The target is acetolactate synthase from Bacteroidota.

Target sequence: MIIPQLSIFLENKSGRLTEVLEVLGKENIKITALSVADTSEFGILRLIVSDPEKAKSVLKQHLFTVNLSEVISVMAPNEAKYYAKVLKVLSDLDISVEYTYAFSRGSKSIIILRCSNNDDAIKALKDHEMELLNASELYKI

Starting nanobody, numbered sequentially along the chain: QLQLVESGGGLVQAGGSMRLSCAASRNVSDDILGWHRQAPGKQRELVAKIDGYHTSYADSVKGRFTISRDNTKNTVYLQMNSLKVEDTAVYYCAAFDIDRDRRYWGQGTQVTVSS

Structure prediction before any mutation:
Amino acid sequence: MIIPQLSIFLENKSGRLTEVLEVLGKENIKITALSVADTSEFGILRLIVSDPEKAKSVLKQHLFTVNLSEVISVMAPNEAKYYAKVLKVLSDLDISVEYTYAFSRGSKSIIILRCSNNDDAIKALKDHEMELLNASELYKI
Amino acid sequence: QLQLVESGGGLVQAGGSMRLSCAASRNVSDDILGWHRQAPGKQRELVAKIDGYHTSYADSVKGRFTISRDNTKNTVYLQMNSLKVEDTAVYYCAAFDIDRDRRYWGQGTQVTVSS
Repeated sequence: MIIPQLSIFLENKSGRLTEVLEVLGKENIKITALSVADTSEFGILRLIVSDPEKAKSVLKQHLFTVNLSEVISVMAPNEAKYYAKVLKVLSDLDISVEYTYAFSRGSKSIIILRCSNNDDAIKALKDHEMELLNASELYKI
Repeated sequence: QLQLVESGGGLVQAGGSMRLSCAASRNVSDDILGWHRQAPGKQRELVAKIDGYHTSYADSVKGRFTISRDNTKNTVYLQMNSLKVEDTAVYYCAAFDIDRDRRYWGQGTQVTVSS
């Protein structure tokens, strides 16, 4: 149930996000999810894409600092209480959520999580009957 | 955890040069590395930053300081030339793990520039 995510360093320069998207577009790489985390010094772009190894390779060729991170995908009803339940399951077991983001598909929400221990998080979420997606399932949504 | 250990600081006369080193306890080739400094009574400020491909510098040190890295030694350097009294500060090595959104600091090394 581990999903590969791109983590891309963005300098605080105009147009760097657009450039990433243009590069991936030329390679016909589809984007399922996108999130930006900004600091006062730089941004981190997080992408879930159809071909993560190719995406990493082409972005490195374009001189981006990029890594593949391991994340978890949970599908839940599109209501805030279910997102809260997911986070409470993890917090009750002292599993830190380093970051999270979500997007909607119809009546469902897809919640992306980076945890301090992803394997423990997967076990905890499965024990609470949460629906985890693998990469193949996530890309078909 | 990542540990960072600075070395190379000390006393130097104005106009002189000094090189700082920072050894990392793990591979940092994918991290954003940098040097910050804190002068007495001032806030810590970014001096220089290096990612896998780009460097950037504070305006006050451009042309005088050079950041570099040796990935085989997990080490980042700061070459400081044409030192001024106002460069006197504790210099801190920093690493940012973009995978986990975590910043790590060294303990710092004192640089003192005498006139």

Every structure and binding effect described here is computed rather than measured.

## Design 1: D99L

Does D99L, in the binder's CDR3 loop, improve predicted binding?

Result: No, it is a regression. D99 forms a salt bridge with target R114 and a hydrogen bond with target S69. Leucine's hydrocarbon side chain can make neither, which may explain the loss, although the variant cannot be placed reliably on the target. The starting design remains the running best.

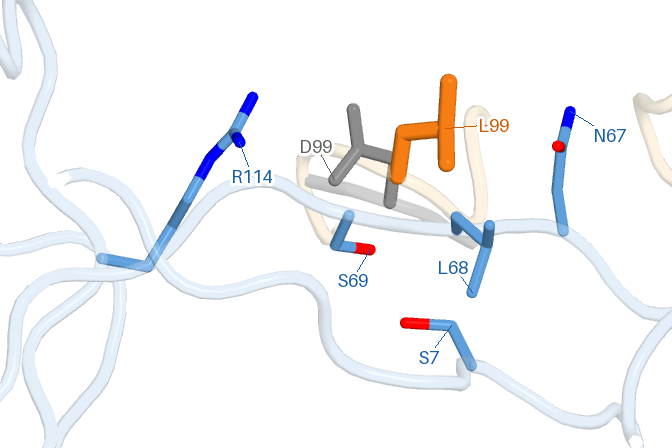
D99L beside target S69 and R114, with the old side chain in gray, the new one in orange and target residues in blue. Dashes in these pictures mark polar contacts in a single prediction; the text goes by what most predictions agree on, which may be fewer bonds.

## Design 2: R100K

Does R100K, next along CDR3, weaken or strengthen the modelled association?

Result: It does neither. R100 rests against target E98 and R114, which puts its positive charge near another on R114. Lysine keeps that charge but only grazes R114. The lost packing apparently matters little here, and arginine stays.

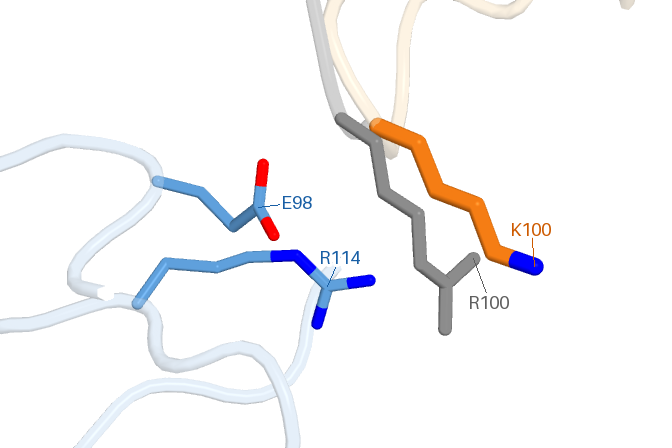
R100K with target E98 and R114.

## Design 3: I98F

Can the CDR3 variant I98F out-bind the running best in the predictions?

Result: Yes, it can. I98 touches S7, I44 and T65 on the target's strands. Phenylalanine keeps those contacts and also reaches target I8, V66 and N67, while binder Y53 gains contact with target T65. Fuller coverage of this surface is a likely reason for the gain, and I98F is carried forward.

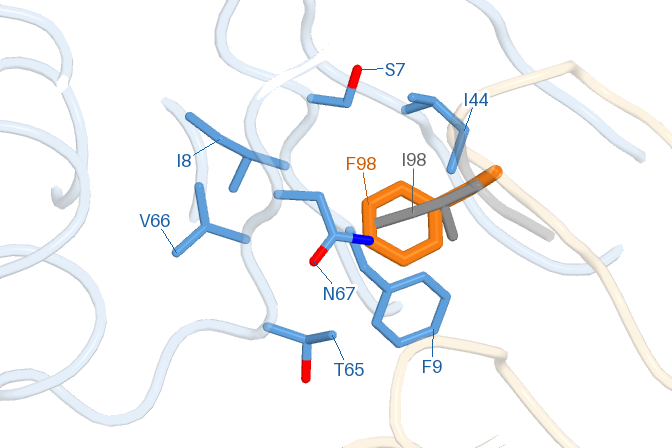
I98F among target S7, I8, I44, T65, V66 and N67.

## Design 4: F98M

Does F98M weaken predicted binding?

Result: No, it strengthens it. Methionine retains target S7, I44 and T65, gives up I8, V66 and N67, and picks up F9. Breadth of contact alone therefore cannot explain the gain. A flexible hydrophobic chain may fit this surface more comfortably than a rigid ring. M98 joins the running best.

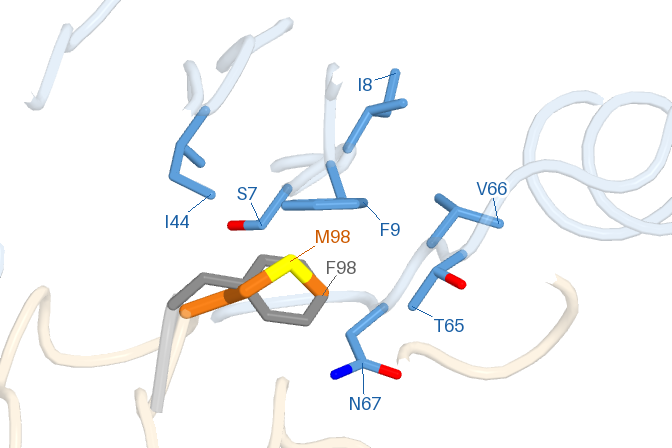
F98M among target S7, F9, I44 and T65.

## Design 5: D30E+D101N

Is the effect of D30E+D101N on computed affinity positive, negative or null?

Result: Positive. In CDR1, the longer E30 keeps aspartate's contact with target N67 and adds a salt bridge to K56 on a target helix. In CDR3, N101 trades a salt bridge with target R46 for a hydrogen bond and packing, and still touches target Y99. Binder M98 also gains a backbone hydrogen bond to that arginine. Both changes are kept, though their contributions cannot be separated.

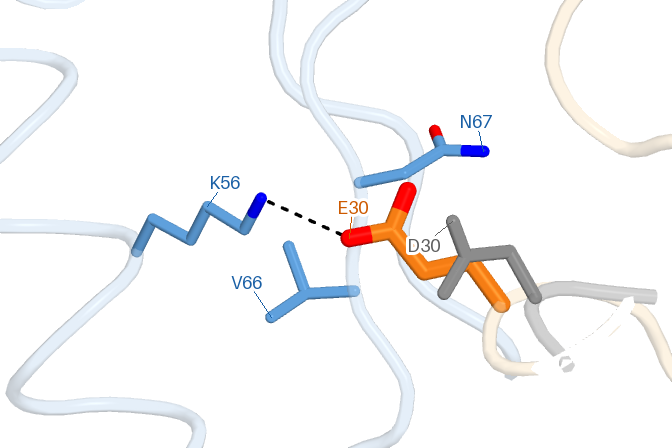
D30E with target K56, V66 and N67.

## Design 6: F96I

What happens to predicted binding when F96I goes into CDR3?

Result: It decreases sharply. F96 lies against target F42 and I44, whereas the smaller isoleucine reaches only F42. Despite some new packing elsewhere in CDR3, binder E30, G52 and Y53 lose their polar links to target K56, T65 and K60, respectively. The ring may help seat the whole binder, and F96 stays.

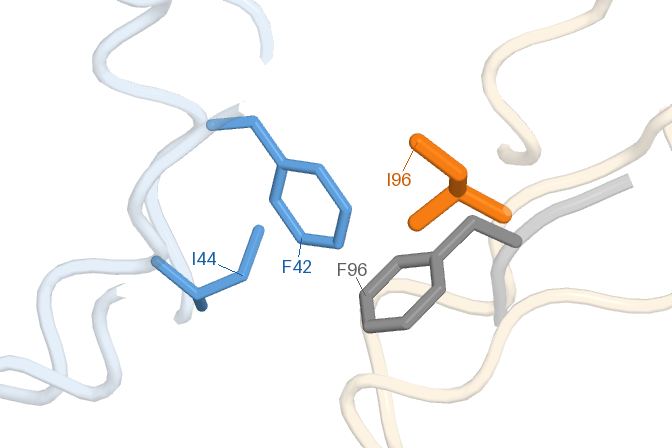
F96I beside target F42 and I44.

## Design 7: Y53R

Does Y53R, in CDR2, represent an improvement in modelled binding?

Result: No, it is a large regression. Y53 sits against target L63 and F64 and hydrogen-bonds to the backbone of target K60. A charged arginine is plausibly a poor partner for that hydrophobic patch, but its modelled position is too uncertain to tell. The change is dropped.

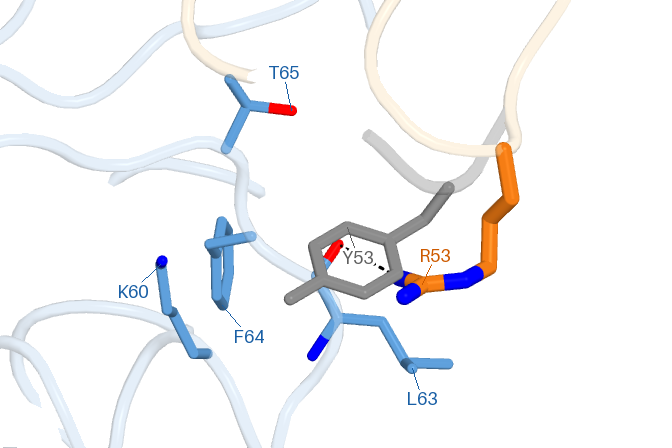
Y53R near target K60, L63 and F64.

## Design 8: D51H+R100K

Is D51H+R100K expected to weaken or strengthen the association?

Result: It weakens it. In CDR2, histidine keeps D51's contacts with target F9 and T65, and replaces an encounter between negative charges at target E11 with a hydrogen bond. Meanwhile, K100 loses the salt bridge that R100 now makes with target E98. Binder E30 and H54 gain polar contacts, but Y53 lets go of target K60 and F64.

R100K was neutral earlier, which casts suspicion on D51H, but the binder has changed since then and the blame is uncertain. Neither change is kept.

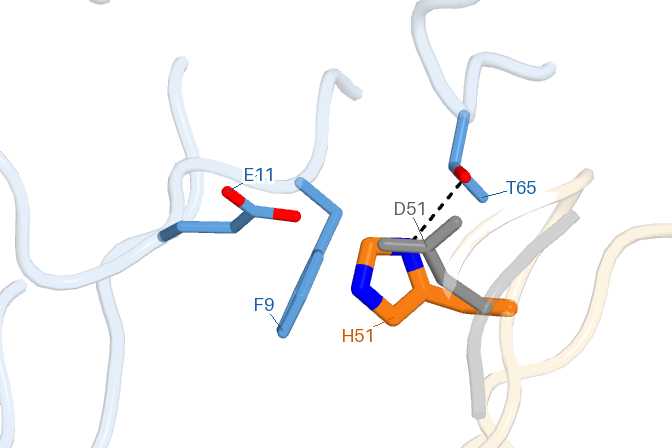
D51H with target F9, E11 and T65.

## Design 9: D99N

Can D99N beat the running best on predicted binding?

Result: No, it falls short. Asparagine is close to aspartate in size and preserves the hydrogen bond to target S69, but it loses the salt bridge to target R114. Some CDR1 and CDR2 contacts also disappear. The comparison suggests that the negative charge itself matters, and D99 stays.

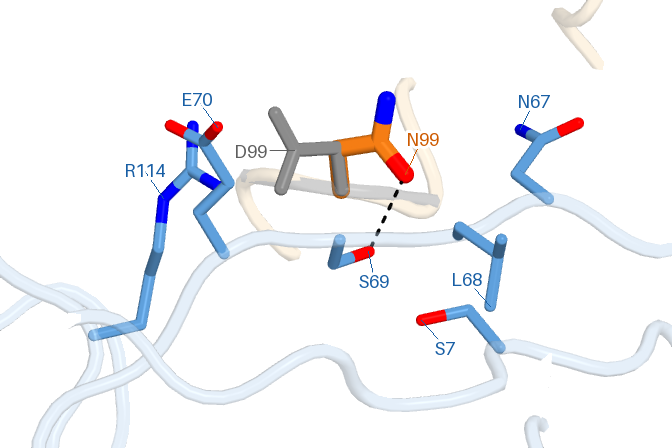
D99N beside target S69 and R114.

## Design 10: Y53F

Does Y53F weaken computed binding?

Result: No, binding looks unaffected. Removing the hydroxyl costs the hydrogen bond to the backbone of target K60, while the ring still lies against target L63 and F64. The ring's packing thus appears to be the important part. With nothing gained, the running best keeps Y53.

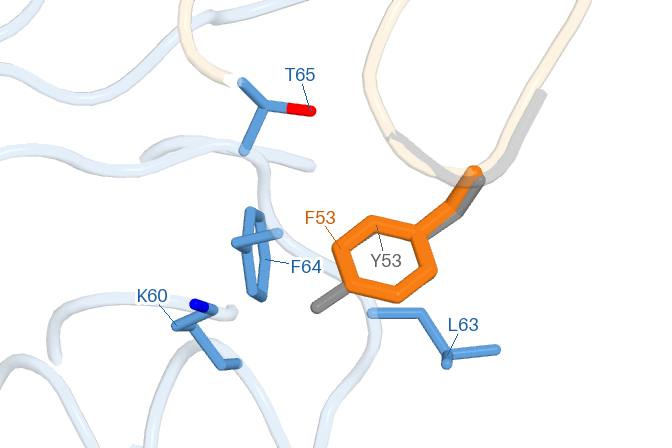
Y53F near target K60, L63 and F64.

## Design 11: E30Y+D99H

Is the predicted effect of E30Y+D99H on affinity positive, negative or null?

Result: Strongly negative. Y30 gives up the salt bridge to target K56 and hydrogen-bonds to target K60. H99 hydrogen-bonds to target N67 and S69 but lacks the salt bridge to R114. The new hydrogen bonds seem not to make up for the lost charge pairs, although either change could dominate. Both are discarded.

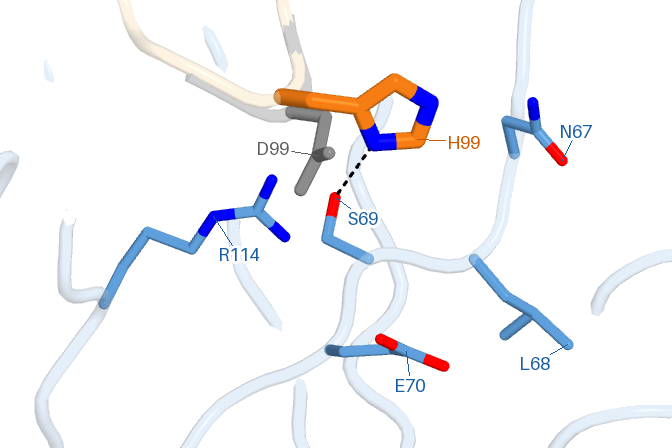
D99H with target N67, S69 and R114.

## Design 12: M98Y

What does M98Y do to modelled binding?

Result: Binding falls steeply. Tyrosine covers much of the same target surface as methionine, but loses V66 and the backbone hydrogen bond to R46. New polar contacts form elsewhere, while binder F96 leaves target I44 and binder N101 loses its hydrogen bond to target R46. A rigid ring with a polar tip may unsettle its neighbours here. M98 stays.

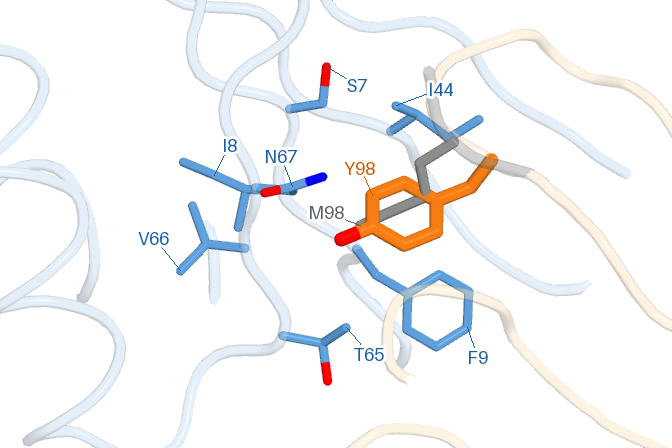
M98Y among target S7, I8, F9, I44, T65 and V66.

## Design 13: Y53L

Is Y53L an improvement in predicted binding?

Result: No, it is a major regression. The variant has no dependable bound arrangement, so what becomes of tyrosine's contacts with target L63 and F64 is unclear. Since phenylalanine is tolerated and leucine is not, this patch seems to need a broad aromatic face as well as hydrophobicity. Y53 is retained.

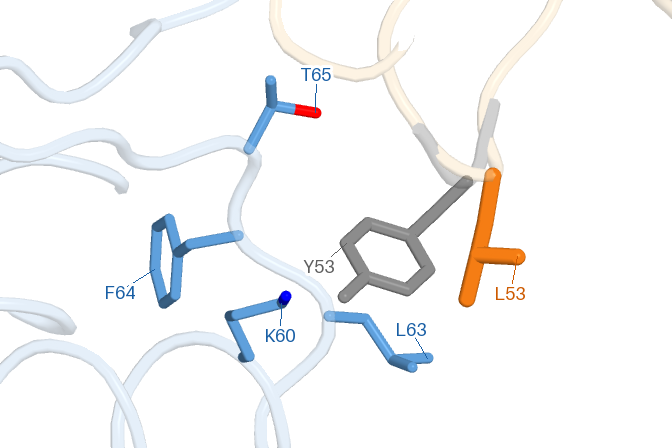
Y53L laid onto the earlier design's pose, with target K60, L63 and F64.

## Design 14: G52A

Does G52A, in CDR2, weaken or strengthen the computed association?

Result: It strengthens it. G52 makes a backbone hydrogen bond to target T65. Alanine preserves that bond and sets its methyl group against the same residue. It also restricts the backbone more than glycine does, which may steady the loop. G52A is carried forward.

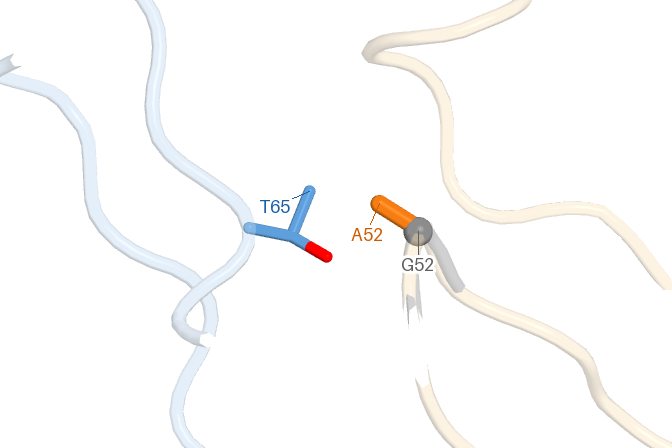
G52A beside target T65.

## Design 15: M98I

Can M98I, which restores the starting residue, out-bind the running best in the model?

Result: No, it falls far short. Isoleucine still touches target S7, I44 and N67, but loses I8, F9, T65 and V66, along with the backbone hydrogen bond to R46. Its shorter, branched side chain probably cannot spread across the strands as methionine does. The running best keeps M98.

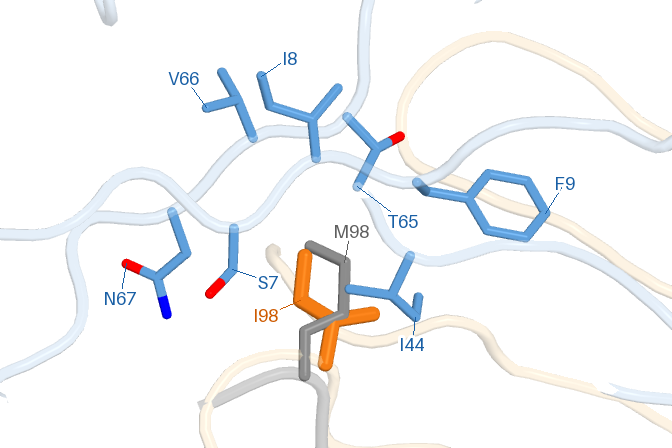
M98I among target S7, I8, F9, I44, T65, V66 and N67.

## Design 16: D51Y

Is D51Y expected to weaken binding?

Result: Yes, severely. D51 fits against target F9 and T65 and hydrogen-bonds to the latter. Tyrosine removes the negative charge near target E11 but may be too bulky for the site. No trustworthy placement of the variant is available to confirm this. D51 stays.

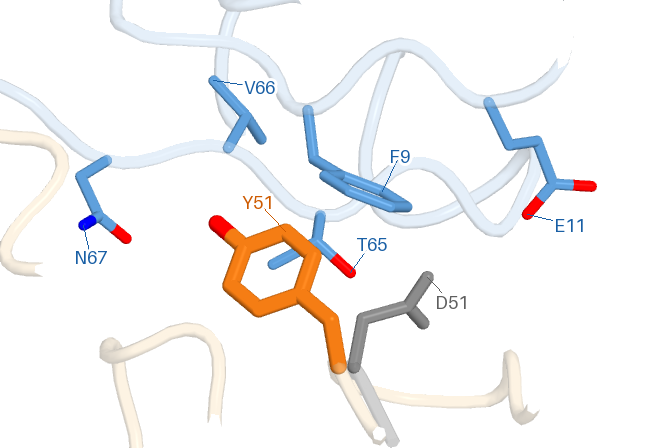
D51Y near target F9, E11 and T65.

## Design 17: R102K

Is the effect of R102K, in CDR3, on predicted affinity positive, negative or null?

Result: Null. Arginine and lysine each form a salt bridge with target E98, which suggests that either positive side chain serves. The running best keeps R102.

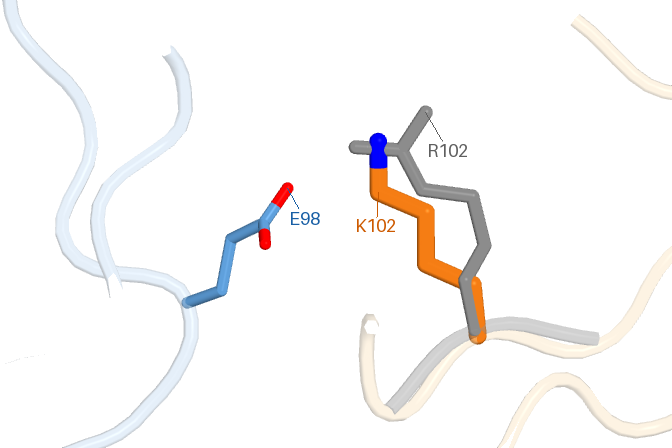
R102K beside target E98.

## What this target wants

The overall best is design 14, which carries D30E+G52A+I98M+D101N. It is predicted to bind far better than the start, with a confidently modelled interface.

Final sequence: QLQLVESGGGLVQAGGSMRLSCAASRNVSEDILGWHRQAPGKQRELVAKIDAYHTSYADSVKGRFTISRDNTKNTVYLQMNSLKVEDTAVYYCAAFDMDRNRRYWGQGTQVTVSS

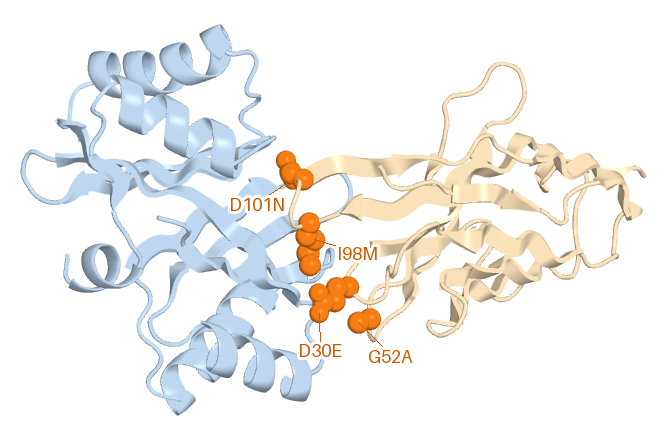
The final complex, with the target in pale blue, the binder in pale orange and side chains that differ from the start as orange spheres.

The predictions favor a hydrophobic centre of the right shape. At binder position 98, flexible methionine covers the target's strands and fares better than isoleucine, phenylalanine or tyrosine. Aromatic rings are preferred at binder 96, against target F42 and I44, and at binder 53, where tyrosine or phenylalanine suits target L63 and F64. Beside target T65, compact residues do well: alanine at binder 52 and aspartate at 51.

Around that centre, the predictions favor complementary charges, with aspartate at binder 99 facing target R114 and arginine or lysine at binder 102 facing target E98. Binder E30 and N101, which reach target K56 and R46, are supported as a pair. The changes to avoid are removing the charge at 99, removing the rings at 53 or 96, and placing tyrosine at 51 or 98.